Designing a minibinder for L-rhamnose mutarotase

The target is L-rhamnose mutarotase from an Acidobacteriota bacterium.

Target sequence: MSSSSNTTRHVMTLDLKADPRGIAAYRRHHGRIFPEVRDSLLRVGVLRMDIYQLERRLVMVMDTKEGFDLERSFAAHVASHPRCAEWEALMKTFQRAPPGARPGQLWTPMESIFRLEPRSSRAPRTRGRRSRPRRVR

Starting binder: DDDTDKYKVRVIEDQFGILYIIVENENGESLGYIEYPDGKEPFIEEDPSPKQRKKIVKKMLKKIKKLEKENQ

All structures and changes in binding described here are computed predictions, with nothing measured.

Q: How does the binder respond to changing its glutamine 15 to asparagine, serine 30 to proline and tyrosine 33 to alanine?

A: The mutant ranks lower than the start, which remains the parent sequence. Binder position 15 trades hydrogen bonds with target His29 and Arg32 for one with Arg83. Position 30 loses its bond to target Thr93, and position 33 loses target Asp19 and Phe94. Any of these could contribute.

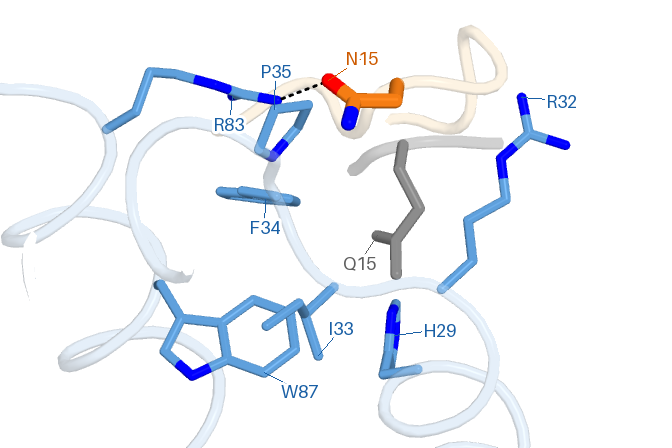
Glutamine 15 (old side chain, gray) to asparagine (new, orange), with target residues including His29, Arg32 and Arg83 in blue. Here and below, any dashes link polar atoms that lie close in one sampled model; the text counts only contacts that most of the models share.

Q: What about arginine 10 to alanine, aspartate 14 to asparagine and glutamate 46 to isoleucine?

A: This mutant is inferior by the score. In the parent sequence, position 10 touches target Ala89 and position 14 target His29, but the mutant cannot be placed reliably, leaving the cause unclear.

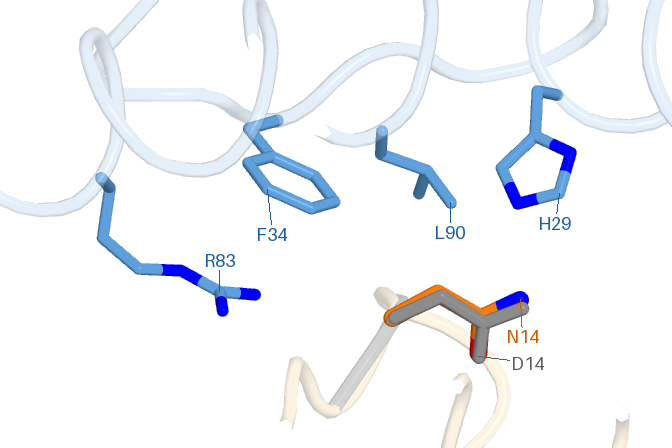
Aspartate 14 to asparagine, near target His29 and Phe34.

Q: What comes of glutamine 15 to asparagine, isoleucine 22 to valine and serine 30 to asparagine?

A: A much weaker binder is expected. Its binding position is uncertain, though the shorter valine might cover target Leu90 and Thr93 less fully than isoleucine does.

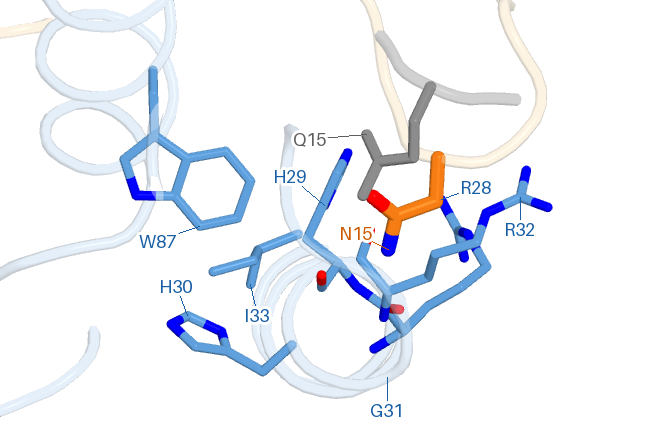
Glutamine 15 to asparagine, overlaid on the earlier pose near target His29 and Arg32.

Q: How do glutamate 13 to lysine and glutamine 15 to glutamate fare?

A: The mutant ranks higher and becomes the parent sequence. Position 13 keeps its backbone hydrogen bond to target Arg83. Position 15 gives up target His29 and Arg32, lies against Phe34 and Pro35, and forms a salt bridge with Arg83. That charge pairing plausibly helps, though neither substitution is tested alone.

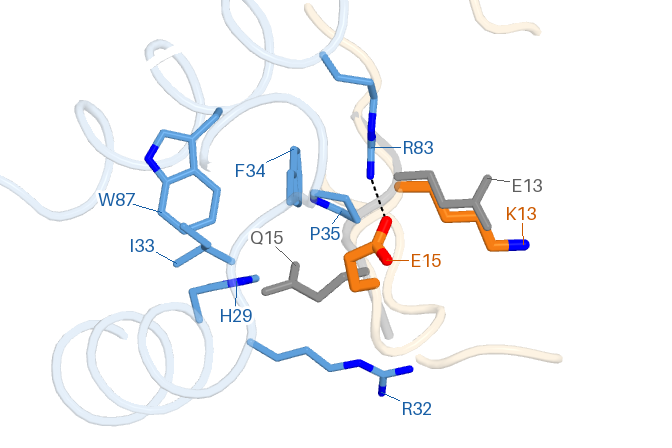
Glutamate 13 to lysine and glutamine 15 to glutamate, near target Phe34, Pro35 and Arg83.

Q: What happens with glutamate 15 to aspartate and serine 30 to alanine?

A: The result is far inferior by the score. The shorter acid still pairs with target Arg83 but misses Pro35, while alanine lacks the hydroxyl to bond with target Thr93. Binder Tyr20 also loses target Phe94. Keeping the salt bridge is apparently not enough.

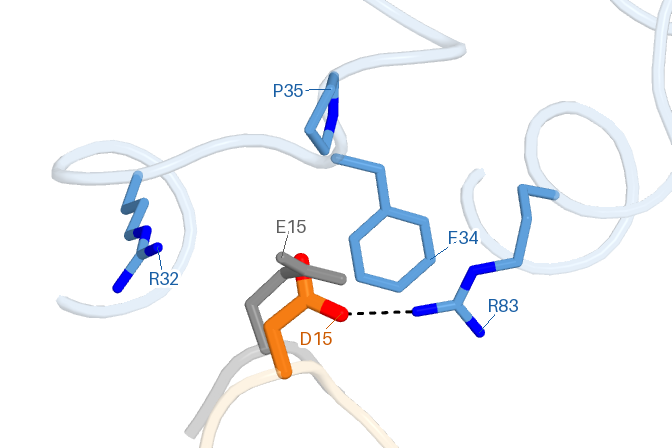
Glutamate 15 to aspartate, beside target Phe34, Pro35 and Arg83.

Q: And phenylalanine 16 to aspartate, serine 30 to alanine and glutamate 45 to glycine?

A: This mutant ranks far lower. The ring at 16, which rests against target Arg28 and Arg32, gives way to a salt bridge with Arg32. Position 30 loses its hydrogen bond to target Thr93, and binder Glu15 nears the like-charged target Glu36. The new charge pair seems poor compensation.

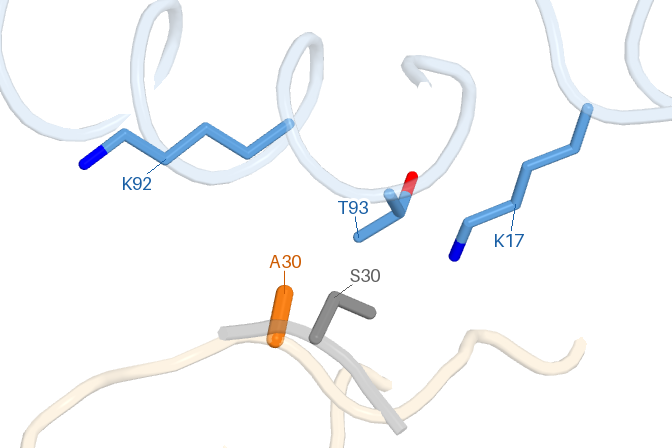
Serine 30 to alanine, with target Lys17, Lys92 and Thr93.

Q: What follows from aspartate 14 to glutamate and phenylalanine 16 to tyrosine?

A: Much weaker binding is expected, and no dependable complex emerges. In the parent sequence, position 14 meets target His29 and Phe34, and position 16 target Arg28 and Arg32. Both side chains grow, so crowding is possible.

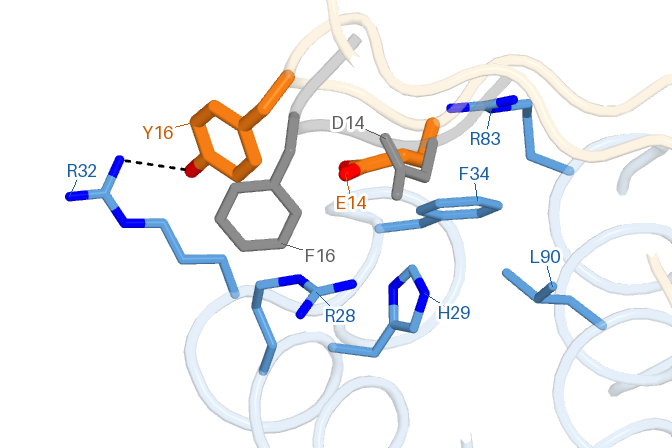
Aspartate 14 to glutamate and phenylalanine 16 to tyrosine, near target Arg28, His29, Arg32 and Phe34.

Q: How about lysine 13 to glutamate with tyrosine 33 to lysine?

A: The mutant ranks far lower, with its placement unresolved. Tyrosine at 33 offers a hydroxyl to target Asp19 and a ring to Thr93 and Phe94, a combination that flexible, charged lysine probably cannot imitate.

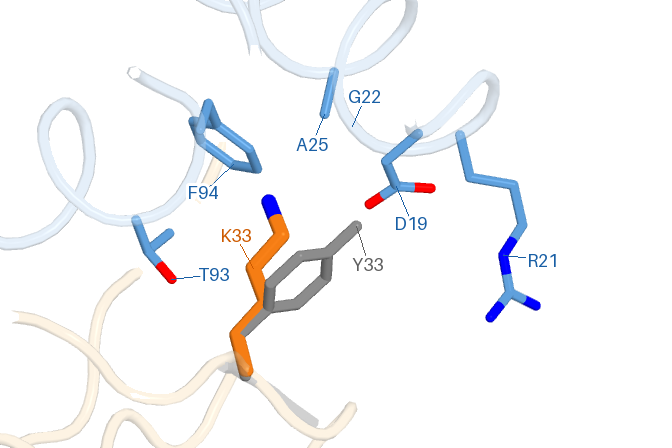
Tyrosine 33 to lysine, overlaid on the earlier pose near target Asp19, Thr93 and Phe94.

Q: What do serine 30 to alanine, tyrosine 33 to alanine and glutamate 41 to proline do?

A: They make the design far inferior by the score. Hydrogen bonds to target Thr93 and Asp19 disappear, and target Phe94 loses contact with binder positions 20 and 33. These losses likely outweigh a backbone bond gained between position 30 and target Lys17.

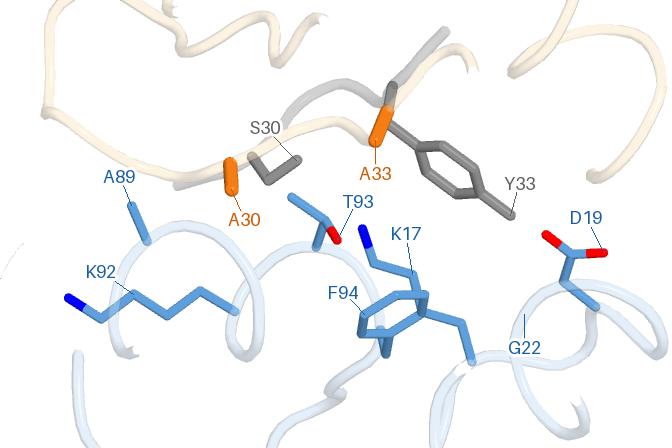
Serine 30 to alanine and tyrosine 33 to alanine, near target Lys17, Asp19, Thr93 and Phe94.

Q: Where do phenylalanine 16 to glutamate, tyrosine 20 to leucine and serine 30 to alanine lead?

A: To a far lower rank, without a trustworthy model of the complex. Tyrosine at 20 hydrogen-bonds to target Arg28 while covering His29, Leu90 and Phe94. Leucine is hydrophobic but cannot make that bond, which may add to the losses at 16 and 30.

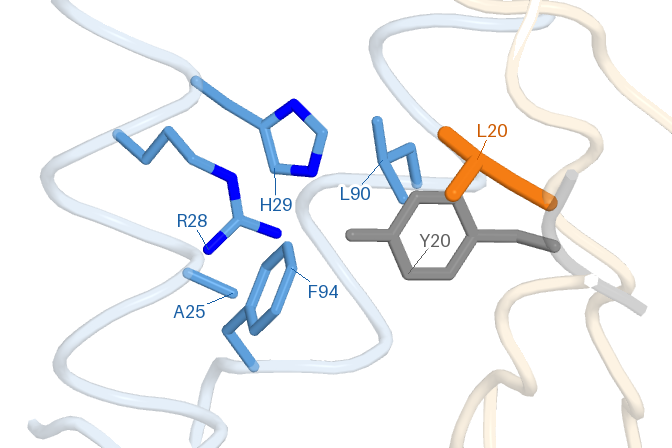
Tyrosine 20 to leucine, among target Arg28, His29, Leu90 and Phe94.

Q: What about arginine 10 to leucine, phenylalanine 16 to asparagine and glycine 28 to tryptophan?

A: The mutant is expected to be a much weaker binder. It has no reliable placement, so explanations are tentative: target Arg28 and Arg32 lose their aromatic partner, and a bulky residue replaces a glycine that grazes target Lys92.

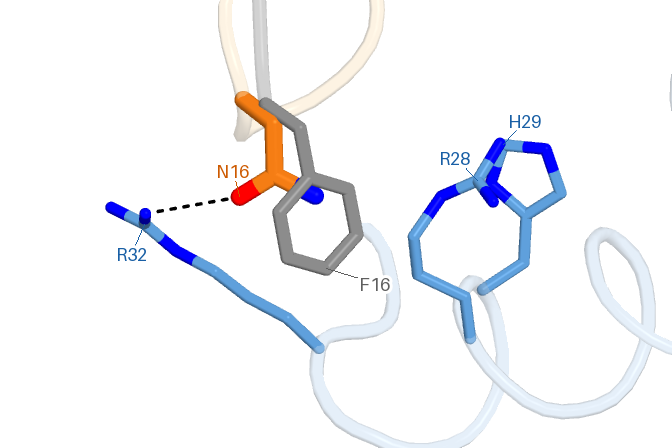
Phenylalanine 16 to asparagine, beside target Arg28, His29 and Arg32.

Q: What comes of glutamate 15 to asparagine and glutamate 46 to lysine?

A: This mutant is superior by the score, and both substitutions enter the parent sequence. Position 15 exchanges its salt bridge with target Arg83 for a hydrogen bond, keeps Phe34, leaves Pro35 and bonds through its backbone to Arg32. Position 46, previously unengaged, forms a salt bridge with target Glu86. Either could help, and the earlier losses with asparagine at 15 may owe more to its companion substitutions.

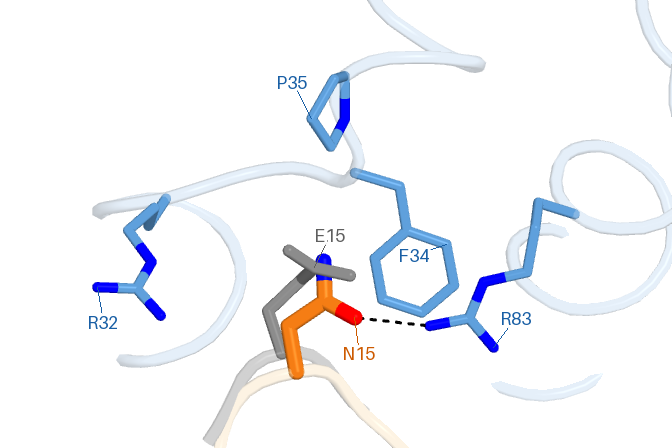
Glutamate 15 to asparagine, with target Arg32, Phe34 and Arg83.

Q: How do valine 11 to asparagine, asparagine 15 to phenylalanine and glycine 32 to tyrosine fare?

A: The mutant ranks far lower and finds no convincing fit. Phenylalanine's side chain cannot hydrogen-bond to target Arg83. The backbone at 32 bonds to target Thr93 in the parent sequence, and a large ring might obstruct that close approach.

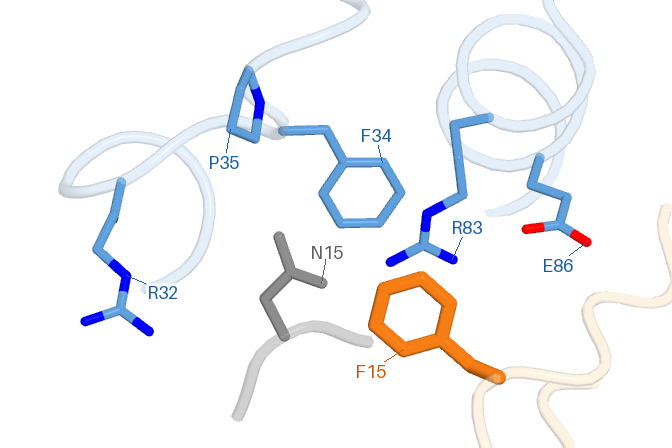
Asparagine 15 to phenylalanine, overlaid on the earlier pose near target Phe34 and Arg83.

Q: And tyrosine 20 to serine with serine 30 to aspartate?

A: The pair is far inferior by the score, and the bound arrangement is uncertain. Serine at 20 keeps a hydroxyl but is probably too short to reach target Arg28 or cover Leu90 and Phe94. Aspartate would also put a charge beside target Thr93.

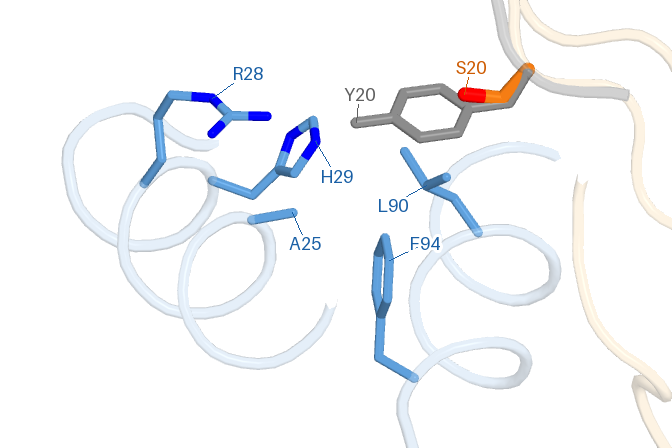
Tyrosine 20 to serine, overlaid on the earlier pose near target Arg28, Leu90 and Phe94.

Q: What happens with leucine 19 to valine, phenylalanine 43 to tyrosine and lysine 63 to glutamate?

A: The mutant is expected to be a stronger binder and becomes the parent sequence. None of these positions consistently touches the target, before or after. Binder Ile12 gains contact with target Ala89 and Leu90, while binder Asp14 loses a hydrogen bond to target His29 and binder Lys46 its salt bridge to target Glu86. The fold may settle differently, but the contacts do not clearly explain the gain.

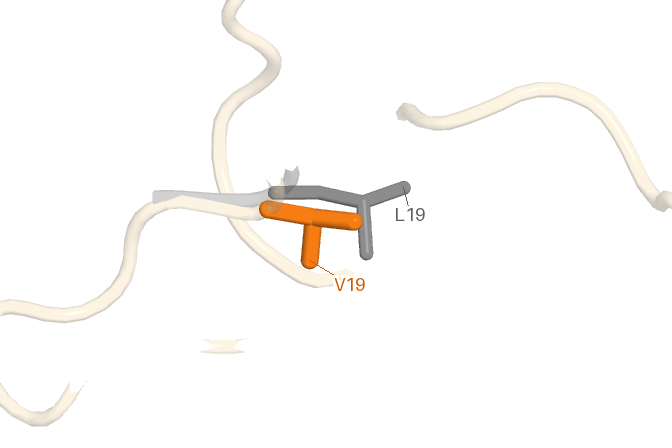
Leucine 19 to valine, with no target residue near enough to show.

Q: What follows from phenylalanine 16 to alanine, serine 30 to alanine and arginine 53 to valine?

A: The mutant ranks far lower. Phenylalanine at 16 spans target Arg28, His29 and Arg32, whereas alanine only skims Arg32. Position 30 still lies against target Thr93 but no longer hydrogen-bonds to it, and position 53 has no lasting contact in either form. The missing ring and hydroxyl are the likeliest causes, though their shares cannot be separated.

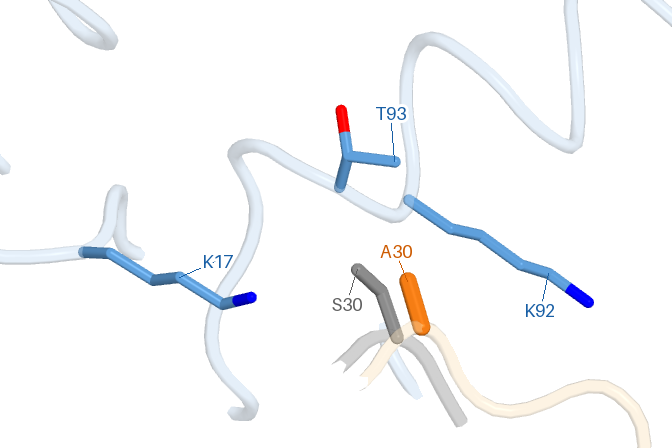
Serine 30 to alanine, near target Lys17, Lys92 and Thr93.

Q: How about asparagine 15 to tyrosine with tyrosine 20 to leucine?

A: This is expected to be a much weaker binder, and how it would sit on the target is unclear. Leucine cannot supply the hydrogen bonds that binder Tyr20 makes to target Arg28 and His29. A ring at 15 may also be too large for the space beside target Phe34 and Arg83.

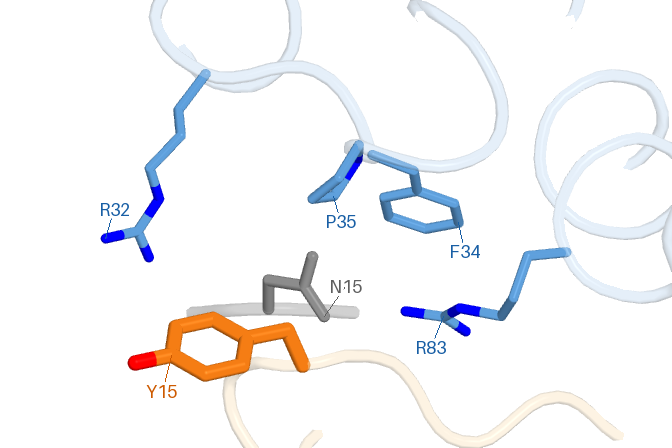
Asparagine 15 to tyrosine, overlaid on the earlier pose near target Arg32, Phe34 and Arg83.

Q: What do arginine 10 to tyrosine and valine 11 to isoleucine do?

A: They lower the rank. Position 10 still touches target Ala89, position 11 now brushes target Glu86, and binder Gly28 gains a backbone bond to target Lys92. Binder Ile12 loses target Ala89, a possible but inconclusive explanation.

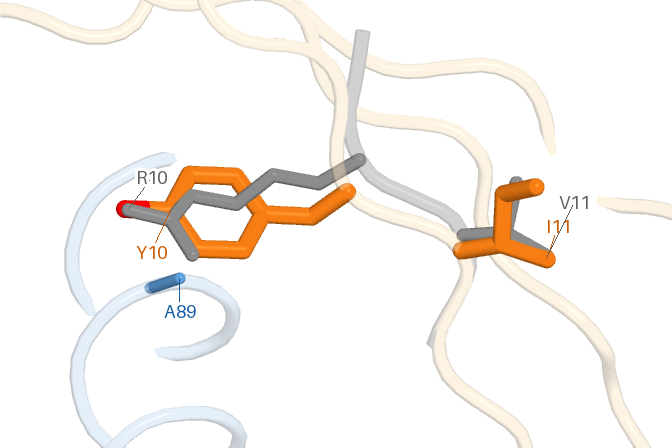
Arginine 10 to tyrosine and valine 11 to isoleucine, near target Ala89.

Q: What comes of glutamate 45 to aspartate and proline 48 to leucine?

A: The mutant is about level by the score, so the parent sequence is kept. Position 45, previously unengaged, forms salt bridges with target Lys17 and Arg96, while position 48 stays out of the interface. Binder Asp14 and Ser30 gain hydrogen bonds to target His29 and Lys17, respectively. Added polar contacts need not raise the rank, perhaps because they replace similar interactions with water.

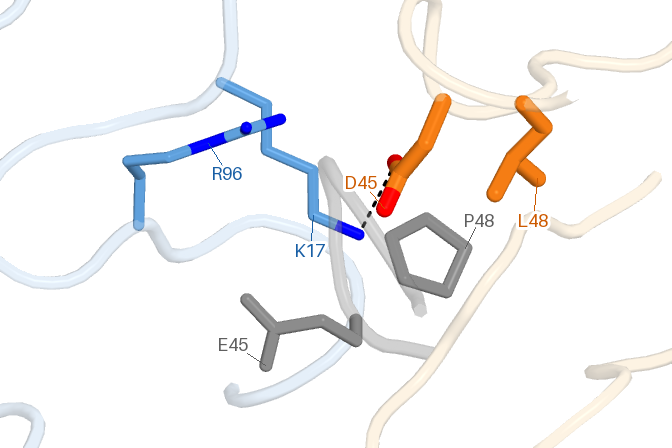
Glutamate 45 to aspartate and proline 48 to leucine, with the old binder overlaid on the new pose near target Lys17 and Arg96.

The best design overall has this sequence: DDDTDKYKVRVIKDNFGIVYIIVENENGESLGYIEYPDGKEPYIEKDPSPKQRKKIVKKMLKEIKKLEKENQ

It ranks far higher than the start, and its interface is predicted with confidence. It carries glutamate 13 to lysine, glutamine 15 to asparagine, leucine 19 to valine, phenylalanine 43 to tyrosine, glutamate 46 to lysine and lysine 63 to glutamate.

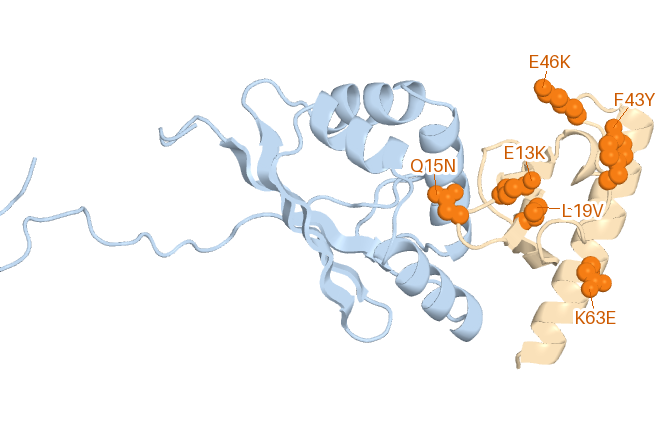
The whole final complex, with the target pale blue, the binder pale orange and the side chains that differ from the start as orange spheres.

Against this target, the predictions favor keeping the binder's aromatic contacts. Binder Phe16 rests on target Arg28, His29 and Arg32, whose flat groups suit a ring. Binder Tyr20 covers target Leu90 and Phe94 while bonding to Arg28 and His29, and binder Tyr33 covers target Thr93 and Phe94 while bonding to Asp19 and the Gly22 backbone. Binder Ile12 and Ile22 add hydrophobic contact around target Leu90. The predictions also favor serine's small hydroxyl at 30 for target Thr93, and a polar side chain at 15, asparagine or glutamate, that reaches target Arg83.

They disfavor mutants that replace those aromatics or binder Ser30, put a ring at 15, or add bulk at binder Gly28 or Gly32, and a new salt bridge is no assurance of a higher rank. Because every mutant combines substitutions, these preferences are inferred from patterns and contacts, with no single substitution tested in isolation.